User: The target is a PqqD family protein from Bacillaceae, and the binder is a nanobody. Residues are numbered sequentially along each chain.
Target sequence: MSREICVIQNVQLTELHNEAILFSIDSGVYYSLDEIGLDIWSLISNSRDSIRIKEIEDYLLITYQISEHDKETISADVKDFIYSLESKGLVKIT
Starting nanobody sequence: QVQLVESGGGLVQVGGSLRLSCVVSGSTRRSGYLGWYRQAPGKRREMVADIRWKDKPKYAGSVKGRFTISRDNAKKTSYLQMNNVKPEDTGVYYCRLRIFIIYWGQGTQVTVSS

Structure prediction before any mutation:
């Protein structure tokens, strides 16, 4: 179950301090992202081709020093976030 | 779709107690930050209390020692226990969830009367 994620064109990012707003020009939909959500978006958008959900999970575990005990919960929340972005037309999952 | 529904607001006498609830529905959100904010008429929305999934709660100075935030992850519910309320506590109380995306509830009115 390899899942690869890339950003959709015509998405605007506006940063405000540690938060951000993603805006889809095509659909007019937006999300307010917290600081970790912004980090995930930046990781996806800076990828040349695509990125796997596992890579996002690993990045968070290291960057935020998440314990092994919490790994499954964080993984579920990351997947929910990515699917929310796809449902709003902000990323594509293959 | 994630939704936050606050309840438990109402009229409370100065020095009294009130318990607010915020139920999170939709996709599973277990590791996020649950918080309570309030807004008095003509003022900006201000943080009251915030609790991470496993961290100690944080409180605004004006409510520290009087208010207690807690969460029940099984029920996907955040609670704000308001004790020894003051007239300054009057306002609309909003639940906030931060889990990569920031979600707000519709708010519940708290009115402190003498």
The structures and the binding outcomes we discuss are all computed by a model, not measured in any assay, so whether any design really binds is unknown. First candidate: L34->V, in CDR1. After this change, is the binder predicted to bind the target more or less avidly?

Reply: Apparently neither; predicted binding looks unchanged, and the starting design stays the current lead. The binder's L34 has no steady contact with the target, and V34 has none either. Swapping one nonpolar side chain for a slightly smaller one away from the interface probably gives the target little to notice.

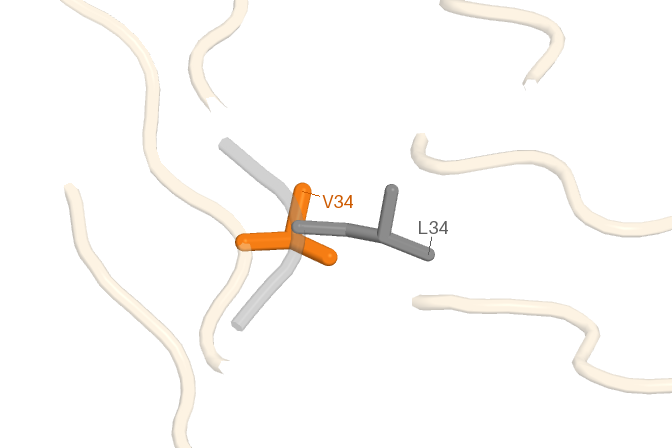
Close-up of L34->V, with the old side chain gray and the new one orange; target residues would be blue, but none is close enough to be drawn. In every panel, a dashed line is a polar contact in that particular model; the text counts only contacts that most of the models share.

User: Next, S31->M in CDR1 together with I102->T in CDR3. Is this double variant predicted to lose affinity for the target?

Reply: Yes, a plain loss of affinity is predicted, so the lead stays. In the lead, the binder's S31 hydrogen-bonds to the target's D77 through both its backbone and its side chain; M31 makes no steady contact. I102 lies against the target's E19, S32, L33 and D34, while T102 keeps only E19 and the backbone pairing with S32. The smaller, more polar threonine probably suits that strand less well, but the two changes came together, so neither can be blamed alone.

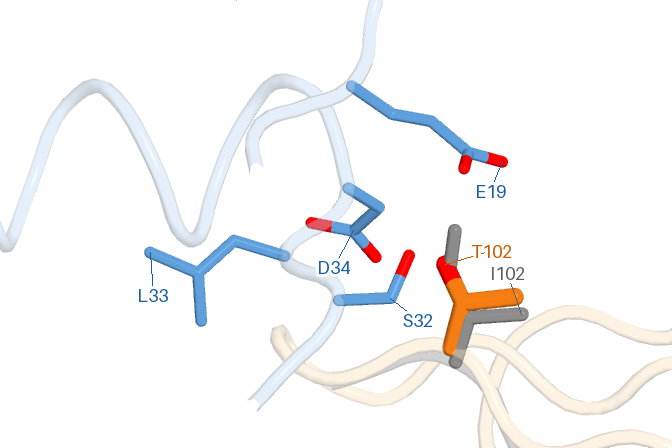
Close-up of I102->T beside the target's E19, S32, L33 and D34.

User: Now S31->D in CDR1 with I99->E in CDR3. Answer with up, down or flat: how is predicted binding affected?

Reply: Down, plainly, and the current lead is kept. Before the changes, S31 hydrogen-bonds to the target's D77 and I99 rests against that same residue. With D31 and E99, the model settles on no reliable placement for either side chain. Both changes put negative charge near an aspartate, so repulsion is a likely reason, though the pair doesn't show which change matters more.

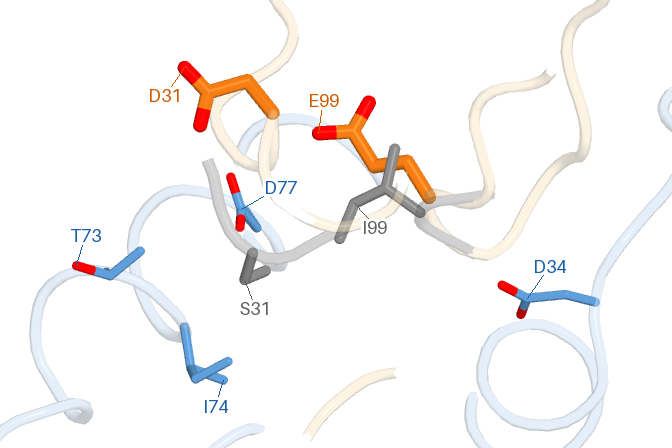
Close-up of S31->D and I99->E, laid onto the earlier design's pose, with the target's D34, T73, I74 and D77.

User: Take F100->G, in CDR3. Is it predicted to be harmful or helpful?

Reply: Harmful, apparently, by a plain margin; the starting design is still the lead. F100 sits among the target's I36, G37, I40, L60, D77, V78 and F81, and its backbone hydrogen-bonds with D34. G100 keeps those backbone bonds but has no side chain to fill the pocket. The binder also shifts, and K54 loses its salt bridge with the target's D70. The missing aromatic bulk probably costs more than the few new contacts of I99 and I101 return.

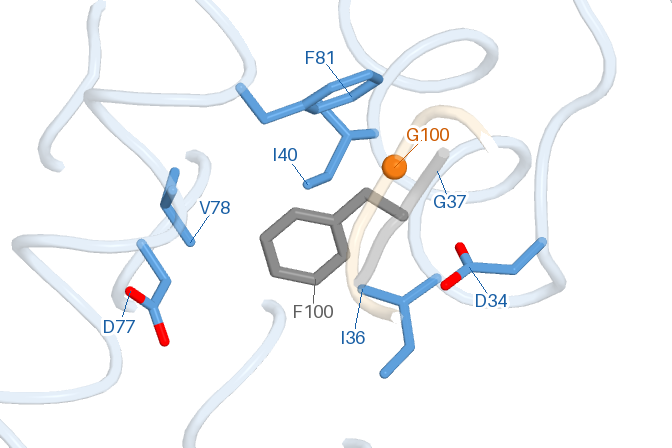
Close-up of F100->G with the target's D34, I36, G37, I40, D77, V78 and F81.

User: What about I101->E, also in CDR3? Is it predicted to strengthen how the binder holds onto the target?

Reply: Yes, stronger binding is predicted, and this variant becomes the current lead. I101 touches the target's Y31 and F81. E101 gives up Y31, stays against F81 and forms a salt bridge with K88. Pairing a negative side chain with that lysine is a likely reason for the gain. Nearby, the binder's R29 also picks up contacts with F81 and S84, and R30 gains a backbone hydrogen bond to D77.

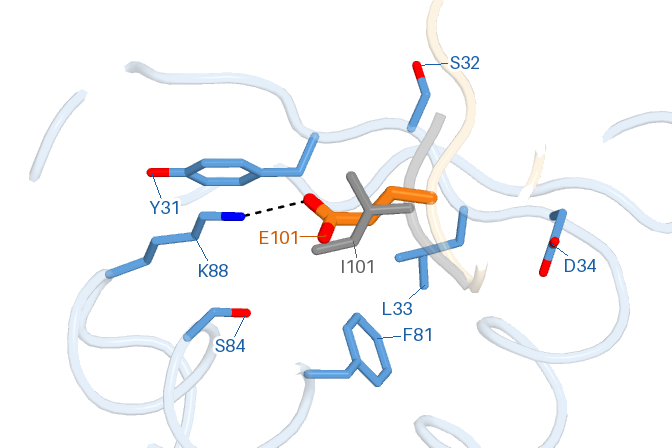
Close-up of I101->E with the target's Y31, S32, L33, D34, F81, S84 and K88.

User: On that new lead, consider R98->S in CDR3. I would be grateful to learn whether it is expected to keep, gain or lose binding.

Reply: It is likely to keep its predicted binding, at about the same level, so the lead doesn't change. R98 lies against the target's D34; S98 is much shorter but hydrogen-bonds to the same residue. One polar contact seems to stand in for another, even though R29 loses its hydrogen bond to S84.

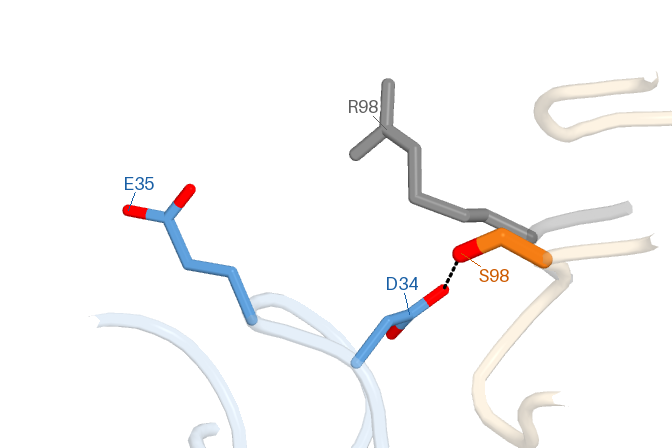
Close-up of R98->S with the target's D34 and E35.

User: Next, W53->H in CDR2 with F100->H in CDR3. After both changes, is the binder predicted to bind more or less avidly?

Reply: Far less avidly, it seems, and the current lead remains E101 with everything else as at the start. There, W53 rests on the target's T73, and F100 fills the space between I36, I40, D77, V78 and F81. The model places neither histidine with confidence. Histidine is aromatic but more polar than phenylalanine, which probably suits this greasy pocket poorly; still, the two changes aren't separated here.

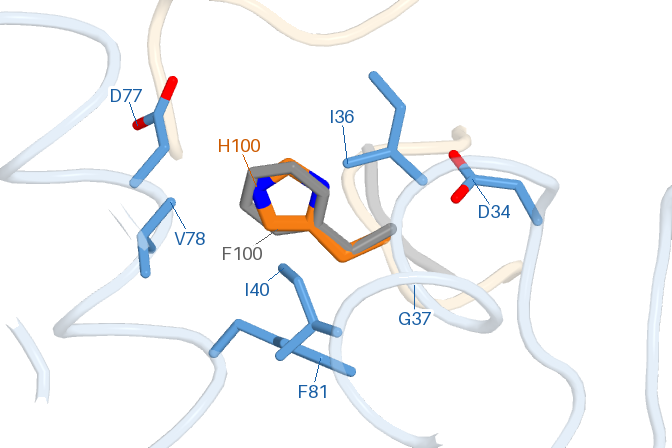
Close-up of F100->H with the target's D34, I36, G37, I40, D77, V78 and F81.

User: Then F100->S with I102->V, both in CDR3. Is this variant predicted to lose affinity for the target?

Reply: Yes, by a large margin, so it doesn't replace the lead. F100 provides the pocket contacts, while I102 lies against the target's E19, L33 and D34 and pairs through its backbone with S32. Neither S100 nor V102 gets a dependable placement. A small polar serine is a likely poor filler for a nonpolar pocket, but this pair can't say how much valine contributes.

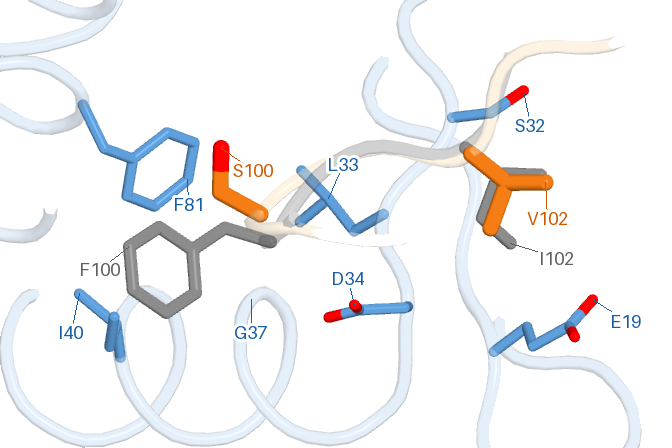
Close-up of F100->S and I102->V, laid onto the earlier design's pose, with the target's E19, S32, L33, D34, G37, I40 and F81.

User: Try F100->G again, now on the lead that carries E101. Up, down or flat for predicted binding?

Reply: Down, and by a lot; the lead holds. G100 again keeps the backbone hydrogen bonds with the target's D34 and loses the side chain's contacts with I36, I40, D77, V78 and F81. The binder shifts, W53 moves against I36 and I74, and both R29 and E101 come away from F81. As before, the empty space left by phenylalanine is the likely reason.

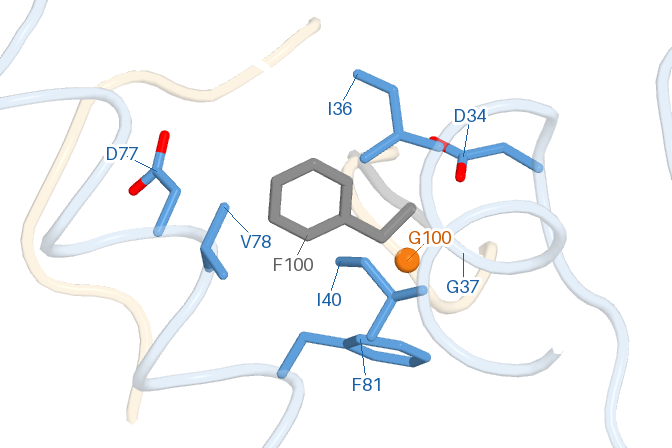
Close-up of F100->G on the lead with E101, showing the target's D34, I36, G37, I40, D77, V78 and F81.

User: And F100->S on its own? Is it predicted to be harmful or helpful?

Reply: Harmful, apparently, and severely, so the current lead is unchanged. This time I102 is untouched, so the predicted loss belongs to position 100 alone. The model finds no trustworthy position for S100 among the target residues that F100 contacts. Serine is both smaller and more polar than phenylalanine, and either property could explain the drop.

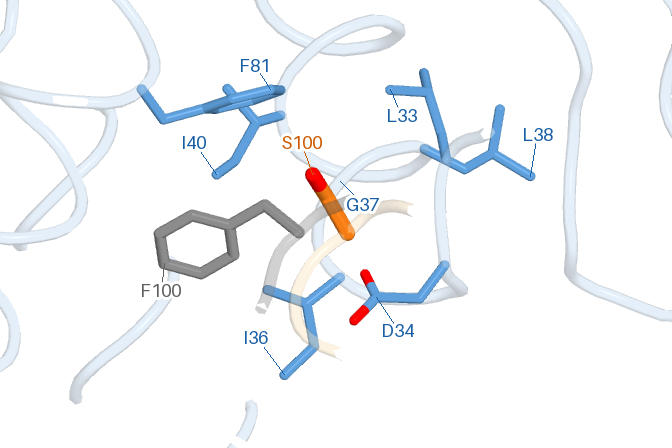
Close-up of F100->S, laid onto the earlier design's pose, with the target's L33, D34, I36, G37, L38, I40 and F81.

User: Now R52->D in CDR2 combined with F100->G. Is the pair predicted to strengthen how the binder holds onto the target?

Reply: No, predicted binding gets plainly weaker, and the lead stays. R52 only grazes the target's I74, and D52 has no steady contact. G100 retains its backbone bonds with D34 but none of the pocket contacts. W53 shifts onto I36, Y64 and I74, which evidently isn't enough to make up the difference. The loss of F100's bulk is a likely contributor, while the part played by D52 remains unclear.

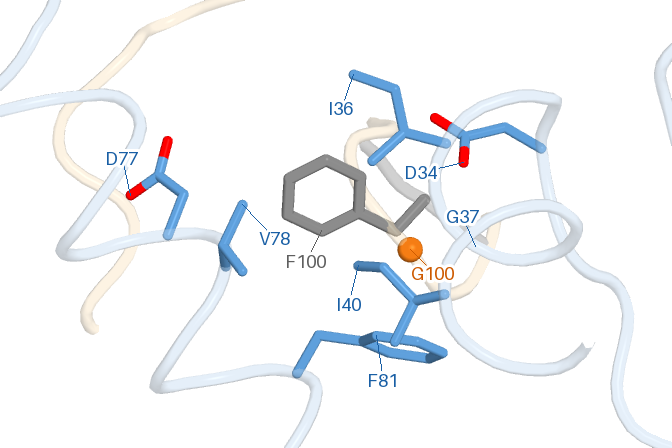
Close-up of F100->G from the pair with R52->D, showing the target's D34, I36, G37, I40, D77, V78 and F81.

User: Next, T28->N in CDR1 with K54->D in CDR2. Is this variant expected to keep, gain or lose binding?

Reply: It is likely to gain binding, by a plain margin in the predictions, and it becomes the current lead. The contacts don't explain why. T28 brushes the target's D77 and D80, and N28 still only brushes D77. K54 hydrogen-bonds to H69, whereas D54 makes no steady contact at all. Neither change can be credited separately.

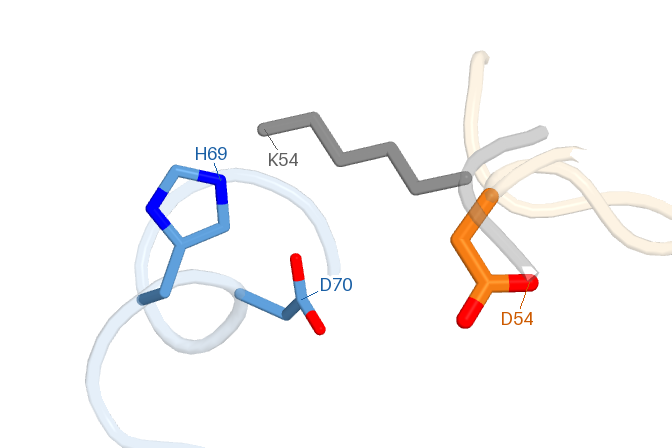
Close-up of K54->D with the target's H69 and D70.

User: On this lead, take R98->P with E101->V, both in CDR3. Is binding predicted to be more or less avid?

Reply: Far less avid, it seems, so the lead with N28, D54 and E101 stays. P98 still lies against the target's D34. V101 touches Y31 and F81 but can't form the salt bridge that E101 makes with K88. R30 gains salt bridges with D77 and D80, while R29 loses its own with D80. Losing the charge pairing at K88 probably hurts, but proline's share is unknown.

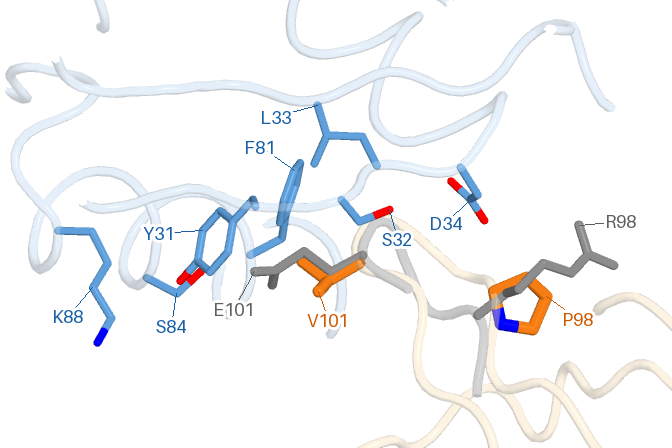
Close-up of R98->P and E101->V with the target's Y31, S32, L33, D34, F81, S84 and K88.

User: What of W53->H in CDR2 with F100->G in CDR3? Does it lose predicted affinity?

Reply: Yes, affinity is plainly lost in the predictions, and the lead is kept. W53 rests on the target's D70, which H53 scarcely reaches. G100 holds on to D34 through its backbone but leaves the pocket unfilled, and R29 drops its salt bridge with D80. The missing phenylalanine is again a likely cause, with the histidine's effect not isolated.

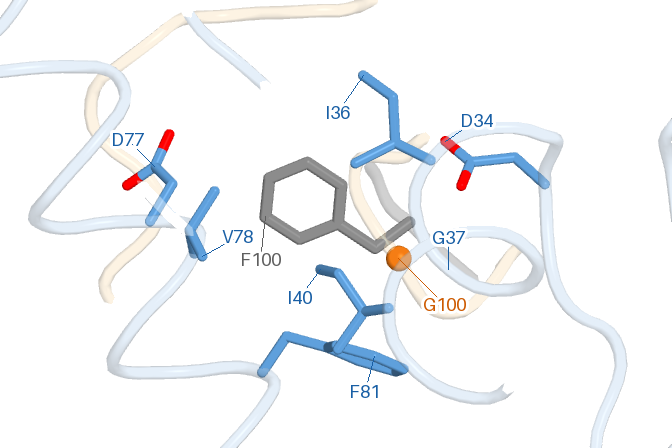
Close-up of F100->G from the pair with W53->H, showing the target's D34, I36, G37, I40, D77, V78 and F81.

User: Consider R29->L, in CDR1. Up, down or flat for predicted binding?

Reply: Flat, so the current lead stands. That may surprise, because R29 touches the target's D77, D80 and F81, with a salt bridge to D80 and a hydrogen bond to S84, and L29 has no steady contact. Neighbors seem to compensate: N28 now hydrogen-bonds to D80, and R30 reaches A76, though R30 loses its backbone bond to D77.

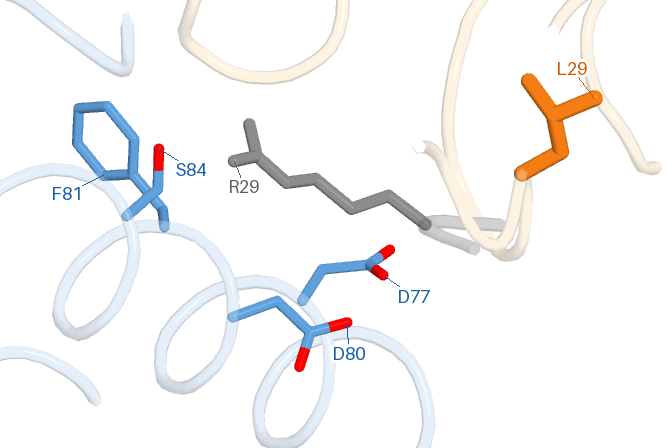
Close-up of R29->L with the target's D77, D80, F81 and S84.

User: Now N28->L in CDR1 with E101->F in CDR3. Harmful or helpful, by prediction?

Reply: Harmful, apparently, by a plain margin, and the lead remains. L28 loses N28's light touch on D77. F101 spreads over the target's Y31, L33, F81, S84, L85 and K88, more residues than E101 meets, but it can't make the salt bridge with K88. R29 also loses several contacts. More contact evidently doesn't guarantee a better prediction; the lost charge pairing is a plausible reason, though the changes came together.

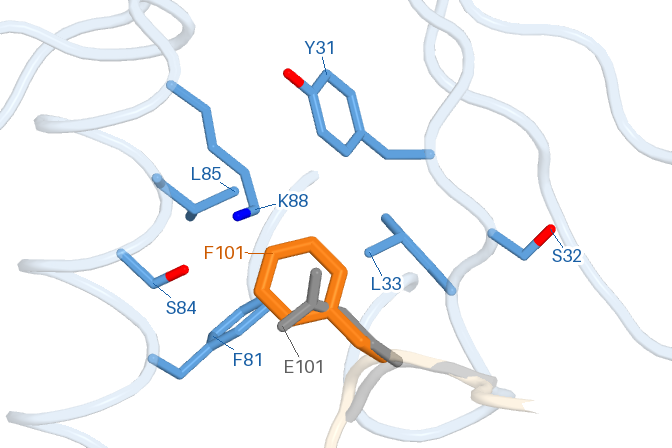
Close-up of E101->F with the target's Y31, S32, L33, F81, S84, L85 and K88.

User: Then F100->V, in CDR3. Is it predicted to strengthen the hold on the target?

Reply: No, predicted binding gets far weaker, so the lead doesn't move. Valine is nonpolar, like phenylalanine, yet the model can't place V100 reliably against the target. Being greasy therefore seems insufficient here: the pocket around I36, I40, V78 and F81 probably needs the larger aromatic ring.

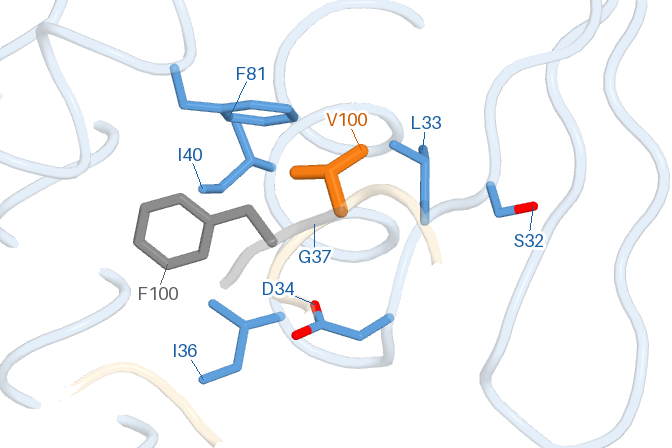
Close-up of F100->V, laid onto the earlier design's pose, with the target's S32, L33, D34, I36, G37, I40 and F81.

User: Now S31->M alone, in CDR1. Is it expected to keep, gain or lose binding?

Reply: It is likely to gain binding, plainly so in the predictions, and it becomes the current lead. S31 hydrogen-bonds to the target's D77 through its backbone and side chain. M31 gives up the side-chain bond, keeps the backbone one, and lies across I66, D70, T73, I74 and D77. A longer nonpolar side chain probably makes better use of this surface. In the earlier pair with T102, M31 found no steady contact, so its benefit may depend on the rest of the design.

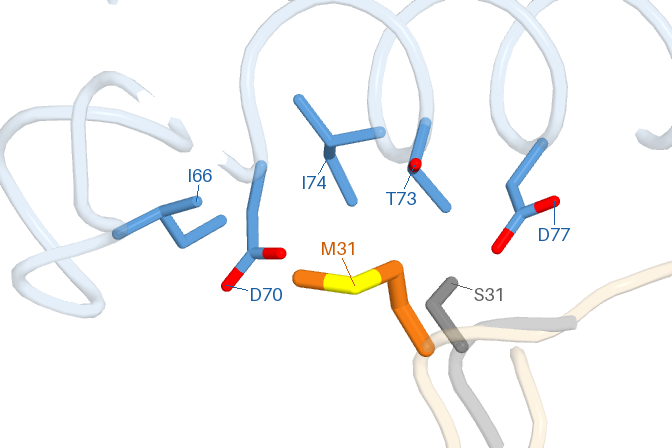
Close-up of S31->M with the target's I66, D70, T73, I74 and D77.

User: Which design is best overall?

Reply: The last one, carrying T28->N, S31->M, K54->D and I101->E. It is predicted to bind far better than the starting design, and its modelled interface is confident.
Final nanobody sequence: QVQLVESGGGLVQVGGSLRLSCVVSGSNRRMGYLGWYRQAPGKRREMVADIRWDDKPKYAGSVKGRFTISRDNAKKTSYLQMNNVKPEDTGVYYCRLRIFEIYWGQGTQVTVSS

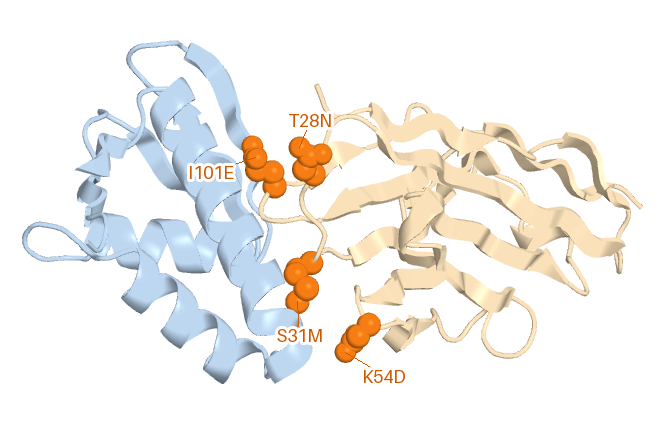
The whole final complex, with the target pale blue, the binder pale orange, and the side chains that differ from the start as orange spheres.

User: So what does this target want from a binder?

Reply: Above all, the predictions favor phenylalanine at binder position 100, filling the target's pocket of I36, I40, V78 and F81. Glycine, serine and valine all do worse there on their own, and histidine does worse in a pair. Backbone bonds to D34 alone don't rescue glycine.

At position 101, they favor a negative side chain that can pair with the target's K88 while touching F81. Glutamate beats isoleucine directly; valine and phenylalanine also fall behind it, but only alongside other changes.

At position 31, methionine suits the surface around I66, T73 and I74 in the final context. Aspartate there, tested with I99->E, fares worse, so adding negative charge near D77 looks unwise. Keeping I102 against L33 and its neighbors is sensible, though its replacements were never tested alone.

Positions 29 and 98 look more forgiving: R29->L and R98->S each leave predicted binding about level. N28 with D54 helps as a pair, for reasons the contacts don't reveal. The safest plan is to keep F100 and E101, avoid shrinking or polar changes in the pocket, and explore elsewhere.